Design review of an antibody Fv against a Ktedonobacteria LigA domain protein

The antibody covered a mostly helical surface of the target, an extradiol ring-cleavage dioxygenase LigAB LigA subunit domain-containing protein from Ktedonobacteria. That surface took in a helix near the N-terminus, the polar turn and helix after it, and a largely hydrophobic face of a helix near the C-terminus. All structures and binding changes described here were computational predictions, and none was observed in an experiment.

Target sequence: MSWKMINRILGLASVNQNFRQQLQRDPRATLEAYGFELTSEELEAICSYASLPFLQFCRRLMEDFGQDETIQ

Starting design: VH: QVQLVQSGAEVKKPGSSVKVSCKASGYIFDDFVVNWVRQAPGQGLEWIGQILPIFGIKNYNAKFQGRVTITVDKSTTTAYMELSSLRSEDTAVYFCAGGKIPDDDDYKIYWGQGTTVTVSS VL: DIQMTQSPSSLSASVGDRVTITCKASQDIGNELAWYQQKPGKAPKFLIYYADKLAWGVPDRFSGSGSGTDFTLTISSLQPEDFATYFCQQQYGLALTFGQGTKLEIK

Modelled complex:
């Protein structure tokens, strides 16, 4: 599912510094190399936000594609 | 200094659920990742899943998909892991571990003290 | 899942010895490898991150090396407090996975 793919990308980036840096520098090549399959809309959003600081990058993607926070 | 304090030991029957808490001292929700890990008696460590609390982003080990729910309560700075449909092989010490999302200059991981969950008839 | 294989599974050494523990990943993980120390009844203690960087407060007798698939933890002069089990952990992919551990016993 597409929003679950975004969660996996951001979750991996939270623990894998090399992936996070590559993703933000060259998102298309990095996502292809790691085998993530995304919709055109998701890929465009990742590319458009790639230059933001990582937390802002995450925030924008979750605003666009995110589910409800399970926050109490 | 961040400190993670977990809830106390649990004894459960097969088929029931357990909810383990992990309370953080300090402010962990801006750029923190919380991971849950377990260790069965005499065995290695097994990753259960993670949450990035600020966004509610969650990922689970496929082994536990469908039986585990990881949540956070921002008002109490507490993360939770709930495991349902318990079996005897779920007997383990459950740990929360957390830290800032790593960057080049700041990488620290804090561990809770562990919560023993025993599943027996 | 990325499998992490440690060797040896156990080892005995004397205070002052140089000790080497290895960890092999089932695929190239770059430098996304951490080492932990765990004493009985305790949570793991973070030692090394990114294969070769010492975590804060860890004595400099500990060092890590390697990249790709082959990694090494070295203790240059074993101390009595180093009696523990050591785990490697990869952070390259989800699920995160751990080696099976190396139990270090002091003669």
């Amino acid at each position: 599912m597409s929003w679950k793919m975004i969660n996996r990308i951001l979750g991996l980036a939270s623990v894998n510094q090399n992936f996070r840096q590559q993703l933000q520098r060259d998102p298309r090549a990095t996502l292809e190399a790691y085998g993530f399959e995304l919709t055109s809309e998701e890929l465009e959003a990742i590319c458009s936000y790639a230059s933001l600081p990582f937390l802002q990058f995450c925030r924008r993607l979750m605003e666009d594609f995110g589910q409800d926070e399970t926050i109490q | 200094q961040v400190q993670l304090v977990q809830s106390g030991a649990e004894v459960k029957k097969p088929g029931s659920s357990v909810k383990v808490s992990c309370k953080a001292s300090g402010y962990i929700f801006d750029d923190f990742v919380v991971n849950w890990v377990r260790q069965a008696p005499g065995q290695g460590l097994e990753w259960i899943g993670q949450i990035l609390p600020i966004f509610g982003i969650k990922n689970y080990n496929a082994k536990f998909q469908g039986r585990v729910t990881i949540t956070v309560d921002k008002s109490t700075t507490t993360a939770y892991m709930e495991l349902s449909s318990l079996r005897s092989e779920d007997t383990a010490v459950y740990f929360c571990a957390g830290g800032k999302i790593p960057d080049d200059d700041d990488y620290k991981i804090y561990w809770g003290q562990g919560t023993t969950v025993t599943v027996s008839s | 899942d990325i499998q992490m294989t440690q060797s040896p599974s156990s080892l005995s050494a004397s205070v002052g010895d140089r000790v080497t523990i290895t960890c092999k990943a089932s695929q190239d993980i770059g430098n996304e490898l951490a080492w932990y120390q765990q004493k009985p009844g305790k949570a793991p203690k973070f030692l090394i991150y990114y294969a070769d960087k010492l975590a804060w407060g860890v004595p400099d007798r500990f060092s890590g090396s390697g990249s790709g698939t082959d990694f090494t933890l070295t203790i240059s002069s074993l101390q009595p407090e180093d009696f523990a089990t050591y785990f490697c952990q990869q952070q390259y992919g989800l699920a995160l996975t751990f080696g099976q551990g190396t139990k270090l016993e002091i003669k």

Binder residues are marked HC (heavy chain) or LC (light chain), and unmarked residues belong to the target. Numbering runs sequentially along each chain. Each variant was made from, and compared with, the working design, meaning the best one up to that point.

At the start, HC CDR2 lay across target Asn7, Leu10, Gly11, Ser14 and the helix face from Leu55 to Met62. HC CDR3 reached Ser14, Phe54 and the polar stretch around Arg20. The LC loops met Gly11, Leu12, Asn16 through Asn18, and Tyr34.

Variant 1. Asparagine went in place of both HC Val33 in CDR1 and HC Ile101 in CDR3, and predicted affinity was lower. HC Asn33 made a hydrogen bond to the target's Ser14 backbone, where valine had only grazed that residue, and HC Asp103 gained a salt bridge with Arg20. However, HC Ile101 had rested against Ser14 and Phe54, whereas its replacement merely brushed Ser14 and Arg20. The new polar bonds may not have made up for uncovering an aromatic ring, though the swaps were not tested separately.

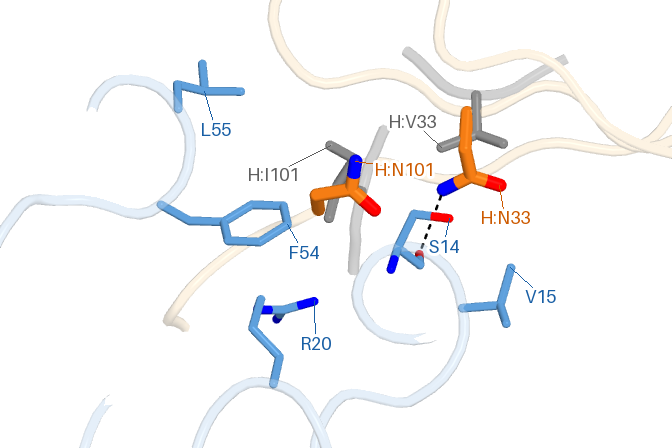
Asparagine in place of HC Ile101 and HC Val33 near target Ser14, Arg20 and Phe54, with old side chains gray, new ones orange and target residues blue. Here and below, any dashes link polar atoms that lie close in one sampled model; the text counts only contacts that most of the models share.

Variant 2. This variant put lysine in place of HC Asn59, serine in place of HC Ile101, lysine in place of LC Glu32 and asparagine in place of LC Gly93. Predicted affinity was far lower, and the complex could not be modelled reliably. HC Asn59 had hydrogen-bonded to the target's Asn7 backbone, LC Glu32 had bonded to Asn18, and LC Gly93 had lightly touched Leu12. Replacing these polar partners while stripping hydrophobic bulk from HC position 101 may have disturbed too much at once.

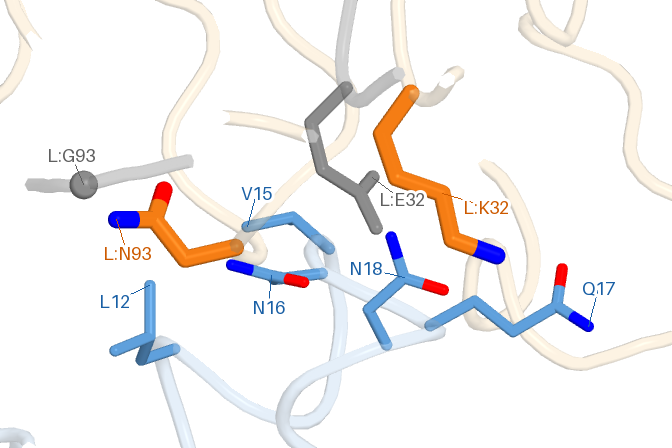
Lysine in place of LC Glu32 and asparagine in place of LC Gly93, laid onto the earlier design's pose near target Leu12, Asn16 and Asn18.

Variant 3. With methionine in place of HC Asp31, serine in place of HC Ile101, glutamate in place of HC Pro102 and leucine in place of LC Tyr92, predicted affinity was lower. HC Met31 did not keep the contact with target Leu55. HC Ser101 exchanged packing against Ser14 and Phe54 for a hydrogen bond to Arg20, while HC Glu102 lost proline's backbone bond to that arginine. LC Leu92 still met Tyr34 but lost the backbone bond to Asn16, and LC Glu32 also slipped from Asn16. HC Val33 gained contact with Val15, but the scattered losses apparently weighed more.

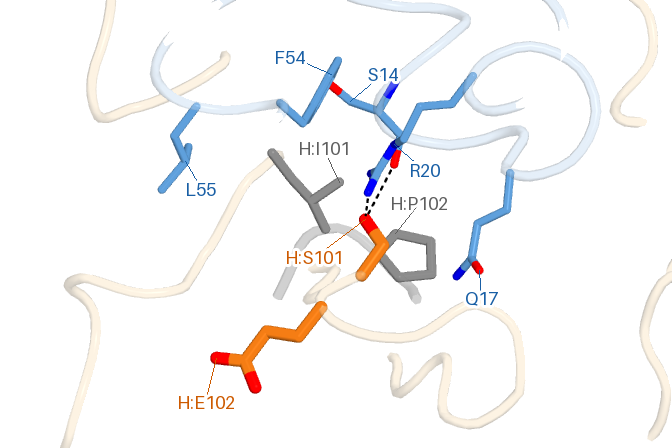
Serine in place of HC Ile101 and glutamate in place of HC Pro102, with target Ser14, Arg20 and Phe54.

Variant 4. The swaps were isoleucine in place of HC Asp31, arginine in place of HC Ile54, tryptophan in place of HC Ile57 and isoleucine in place of LC Gln91. They left predicted affinity far lower, with no dependable binding geometry. HC Ile57 had fitted against target Asn7, Leu10 and Met62, a site where tryptophan may have been too bulky. HC Ile54 had skimmed Arg59, so arginine there risked charge repulsion. The other swaps altered the contact with Leu55 and a light approach to Leu12, Val15 and Asn16, leaving the cause unresolved.

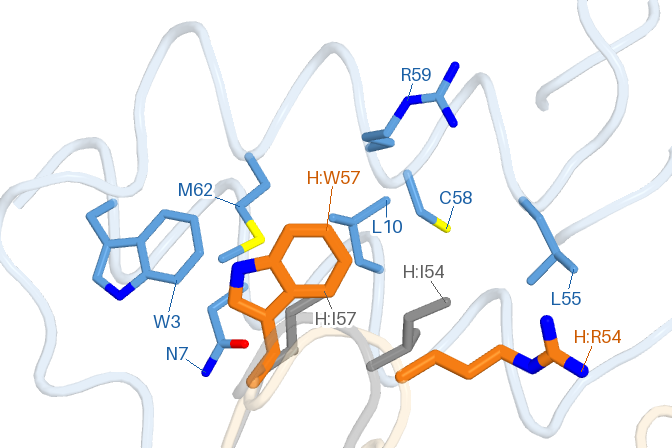
Tryptophan in place of HC Ile57 and arginine in place of HC Ile54, with target Asn7, Leu10, Arg59 and Met62.

Variant 5. Isoleucine in place of HC Val34, in CDR1, gave higher predicted affinity. Neither side chain made lasting contact with the target. Elsewhere, HC Ile101 came to rest against target Arg20, and HC Phe55 drew away from Met62. The extra carbon may have adjusted the packing beneath the loops, but the contacts did not clearly explain the gain. This variant became the working design.

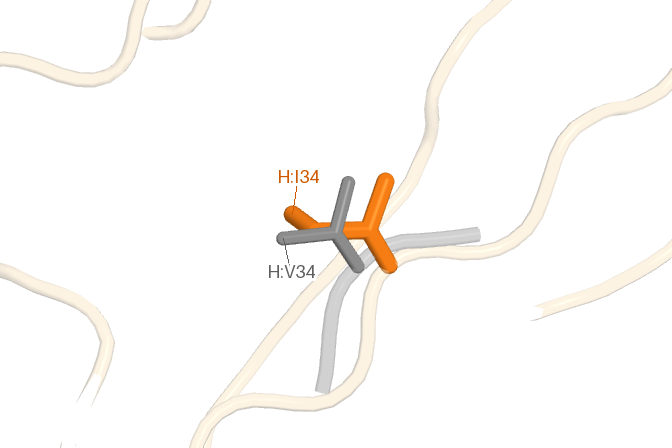
Isoleucine in place of HC Val34, with no target residue close enough to be drawn.

Variant 6. With serine in place of HC Leu52 in CDR2, predicted affinity was far lower, and the antibody could no longer be placed with confidence. Leucine had lain against target Ser14, near the small Gly11. Small residues on a helix leave a shallow hollow that a branched hydrophobic side chain can fill, and serine was probably too short and polar for that role. The working design was kept.

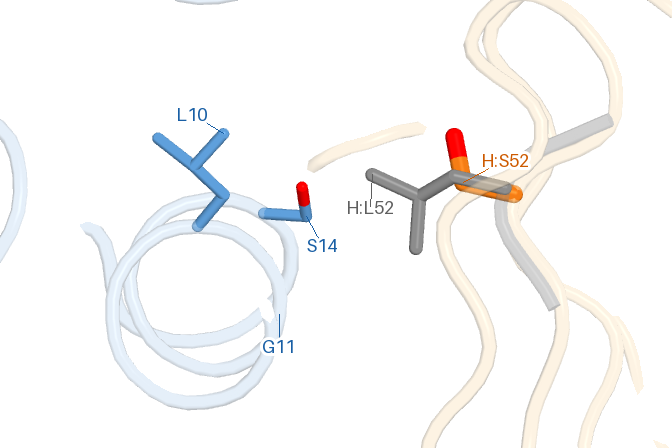
Serine in place of HC Leu52, beside target Leu10, Gly11 and Ser14.

Variant 7. Tyrosine in place of HC Asp31 and glutamate in place of HC Asp103 together gave lower predicted affinity. The tyrosine leaned on target Leu55 as aspartate had, so its ring found no new partner. HC Glu103 kept a faint contact with Arg20 and lost another with Gln17. These small differences did not account for the decline.

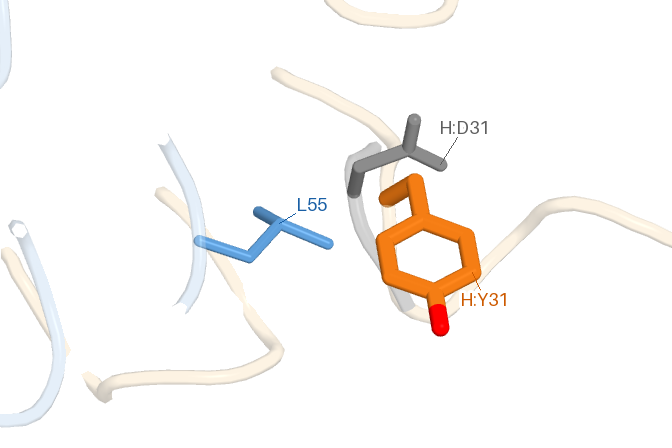
Tyrosine in place of HC Asp31, next to target Leu55.

Variant 8. Glutamate was tried in place of HC Asp31, along with tyrosine in place of HC Ile101, and predicted affinity was far lower. HC Glu31 let go of target Leu55. HC Tyr101 kept Ser14 and Phe54 and reached Leu55, but gave up Arg20. Farther off, HC Gln50 lost its contact with Gly11, and HC Asn59 its packing against Arg8. Those distant losses suggested that the larger ring had nudged the heavy chain off the first helix, although the glutamate could also have contributed.

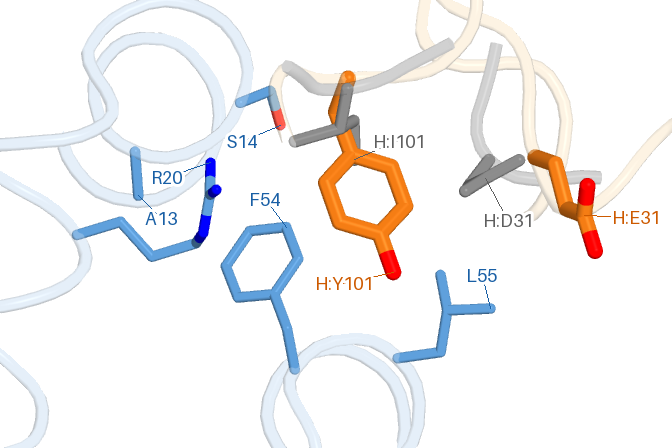
Tyrosine in place of HC Ile101 and glutamate in place of HC Asp31, with target Ser14, Arg20, Phe54 and Leu55.

Variant 9. This variant carried glutamate in place of HC Phe55, tyrosine in place of HC Pro102, glutamine in place of HC Asp103 and tyrosine in place of LC Glu32. Its predicted affinity was far lower, and no trustworthy complex emerged. HC Phe55 had covered target Leu55, Cys58 and Arg59, a partly greasy patch where a carboxylate could be costly to bury. HC Pro102 had met Val15 and bonded through its backbone to Arg20, which HC Asp103 only brushed. LC Glu32 had hydrogen-bonded to Gln17 and Asn18, and a bulky ring may have fitted poorly there. No single swap could be blamed.

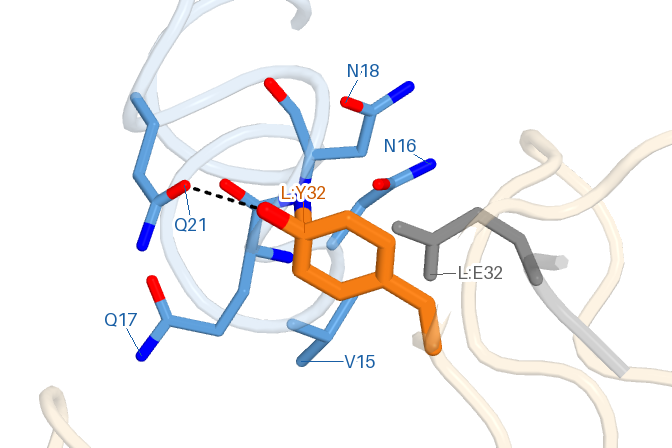
Tyrosine in place of LC Glu32, with target Asn16, Gln17 and Asn18.

Variant 10. Serine in place of LC Gln91, in CDR3, left predicted affinity about the same. Like glutamine, serine sat against target Val15 and hydrogen-bonded to its backbone, and it added a bond from its own backbone to Asn16. A short polar side chain thus seemed sufficient, but the added bond brought no evident benefit. The working design kept glutamine.

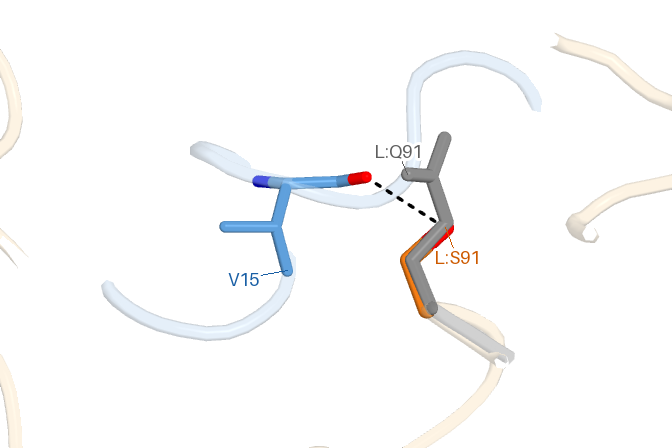
Serine in place of LC Gln91, beside target Val15.

Variant 11. Proline in place of HC Leu52, methionine in place of HC Ile57, glutamate in place of HC Asp103 and phenylalanine in place of LC Leu96 made predicted affinity far lower. The binding geometry became uncertain. Proline removed the leucine that met target Ser14, as serine had in variant 6, and could also have distorted CDR2. That made it a plausible cause, but the contacts of HC Ile57 with Asn7, Leu10 and Met62 were at stake too. HC Asp103 and LC Leu96 had touched the target only lightly.

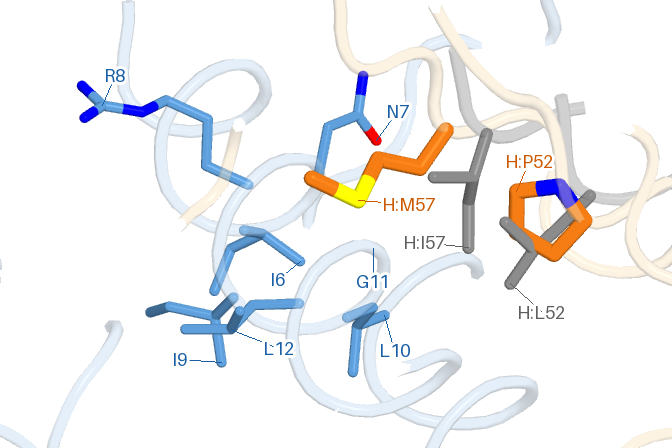
Methionine in place of HC Ile57 and proline in place of HC Leu52, laid onto the earlier design's pose near target Asn7, Leu10 and Gly11.

Variant 12. When valine stood in place of HC Ile101, predicted affinity was lower. Valine met the same target residues, Ser14, Arg20 and Phe54, and HC Phe55 regained Met62, so no lost partner explained the result. Being one carbon shorter, valine probably filled the space less completely. This was the only isolated swap at the position, and it agreed with the earlier declines in variants carrying asparagine, serine or tyrosine there.

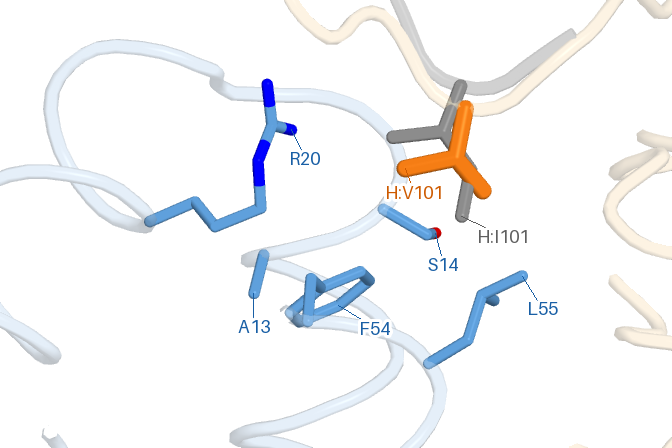
Valine in place of HC Ile101, with target Ser14, Arg20 and Phe54.

Variant 13. Asparagine in place of LC Leu94, in CDR3, brought far lower predicted affinity and no reliable model of the complex. Leucine had nestled against target Gly11 and Leu12. Asparagine is similar in size, so polarity was the likelier problem: an amide buried against this nonpolar patch would shed its water with little in return.

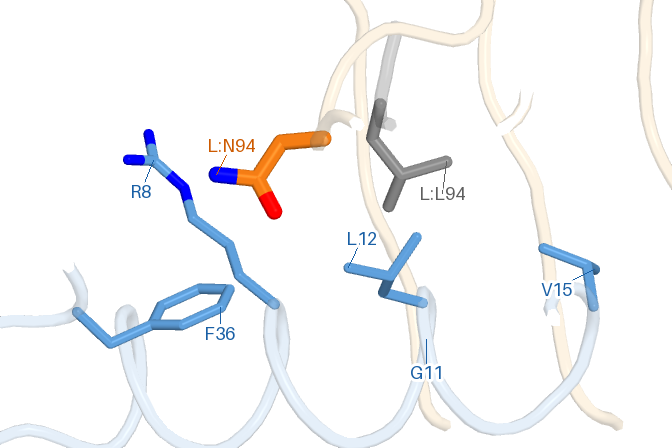
Asparagine in place of LC Leu94, with target Gly11, Leu12 and Val15.

Variant 14. Glutamine went in place of LC Glu32 and arginine in place of LC Gly93, and predicted affinity was higher. LC Gln32 stayed against target Asn16 and kept the bond to the Gln17 backbone, but lost Asn18. Where glycine had only grazed Leu12, LC Arg93 lay along Tyr34 and hydrogen-bonded to its backbone. Arginine suits such a site, since its long side chain can cover a ring while donating a hydrogen bond. This new contact may have outweighed the losses, which included that of HC Ile101 with Arg20, though neither swap was isolated. Both entered the working design.

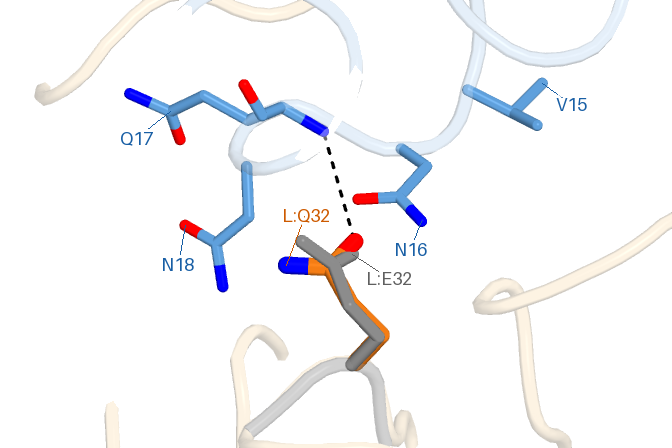
Glutamine in place of LC Glu32, with target Asn16, Gln17 and Asn18.

Variant 15. Glycine in place of HC Phe55, aspartate in place of HC Gly56, asparagine in place of HC Asp106 and serine in place of LC Gln91 yielded higher predicted affinity. HC Gly55 surrendered the ring's contacts with target Leu55, Cys58 and Arg59 and only skimmed Met62. HC positions 56 and 106 stayed clear of the target. LC Ser91 repeated its contacts from variant 10, where it had made no difference alone. Meanwhile HC Val33 gained Ser14, HC Ile57 gained Cys58 and LC Gln32 bonded to Asn16. Removing the ring may have let a reshaped CDR2 settle closer, but the credit could not be divided. All four swaps were kept.

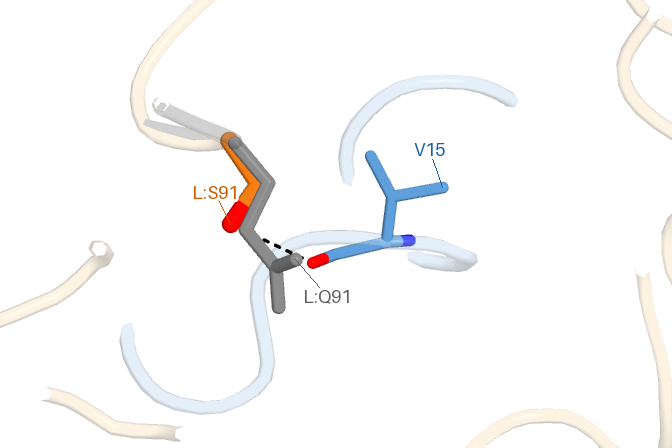
Serine in place of LC Gln91, shown with target Val15.

Variant 15 was the best design overall, with a confidently modelled interface and far higher predicted affinity than the start. It carried HC Ile34, Gly55, Asp56 and Asn106, together with LC Gln32, Ser91 and Arg93.

Final design: VH: QVQLVQSGAEVKKPGSSVKVSCKASGYIFDDFVINWVRQAPGQGLEWIGQILPIGDIKNYNAKFQGRVTITVDKSTTTAYMELSSLRSEDTAVYFCAGGKIPDDDNYKIYWGQGTTVTVSS VL: DIQMTQSPSSLSASVGDRVTITCKASQDIGNQLAWYQQKPGKAPKFLIYYADKLAWGVPDRFSGSGSGTDFTLTISSLQPEDFATYFCQQSYRLALTFGQGTKLEIK

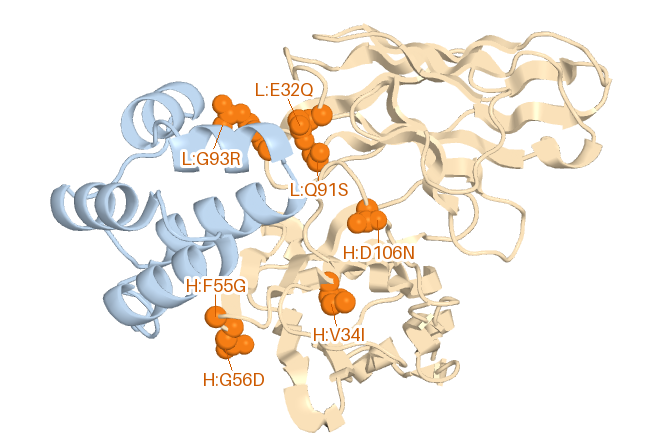
The whole final complex, with the target pale blue, the binder pale orange and side chains that differ from the start as orange spheres.

For this target, the predictions favored branched hydrophobic side chains of closely matched size. The clearest cases were HC Leu52 against target Ser14, LC Leu94 against Gly11 and Leu12, and HC Ile101 among Ser14, Arg20 and Phe54. In the final model, HC Ile54 and HC Ile57 covered the C-terminal helix face without an aromatic at HC position 55. Isoleucine was also preferred to valine at HC position 34, away from the interface.

Around that core, the favored design bonded largely to the target's backbone: HC Asn59 to Asn7 and Arg8, LC Ser91 to Val15, where glutamine also served, and LC Arg93 to Tyr34. LC Asn31 and LC Gln32 supplied amides for Asn18 and Asn16, while the backbones of HC Pro102 and LC Tyr92 bonded to Arg20 and Asn16. The predictions argued most directly against polar replacements for HC Leu52 or LC Leu94 and against shortening HC Ile101. Less certainly, because those swaps came in groups, they discouraged polar or aromatic residues at HC position 101, replacing HC Asp31, and added bulk at HC position 57 or LC position 32.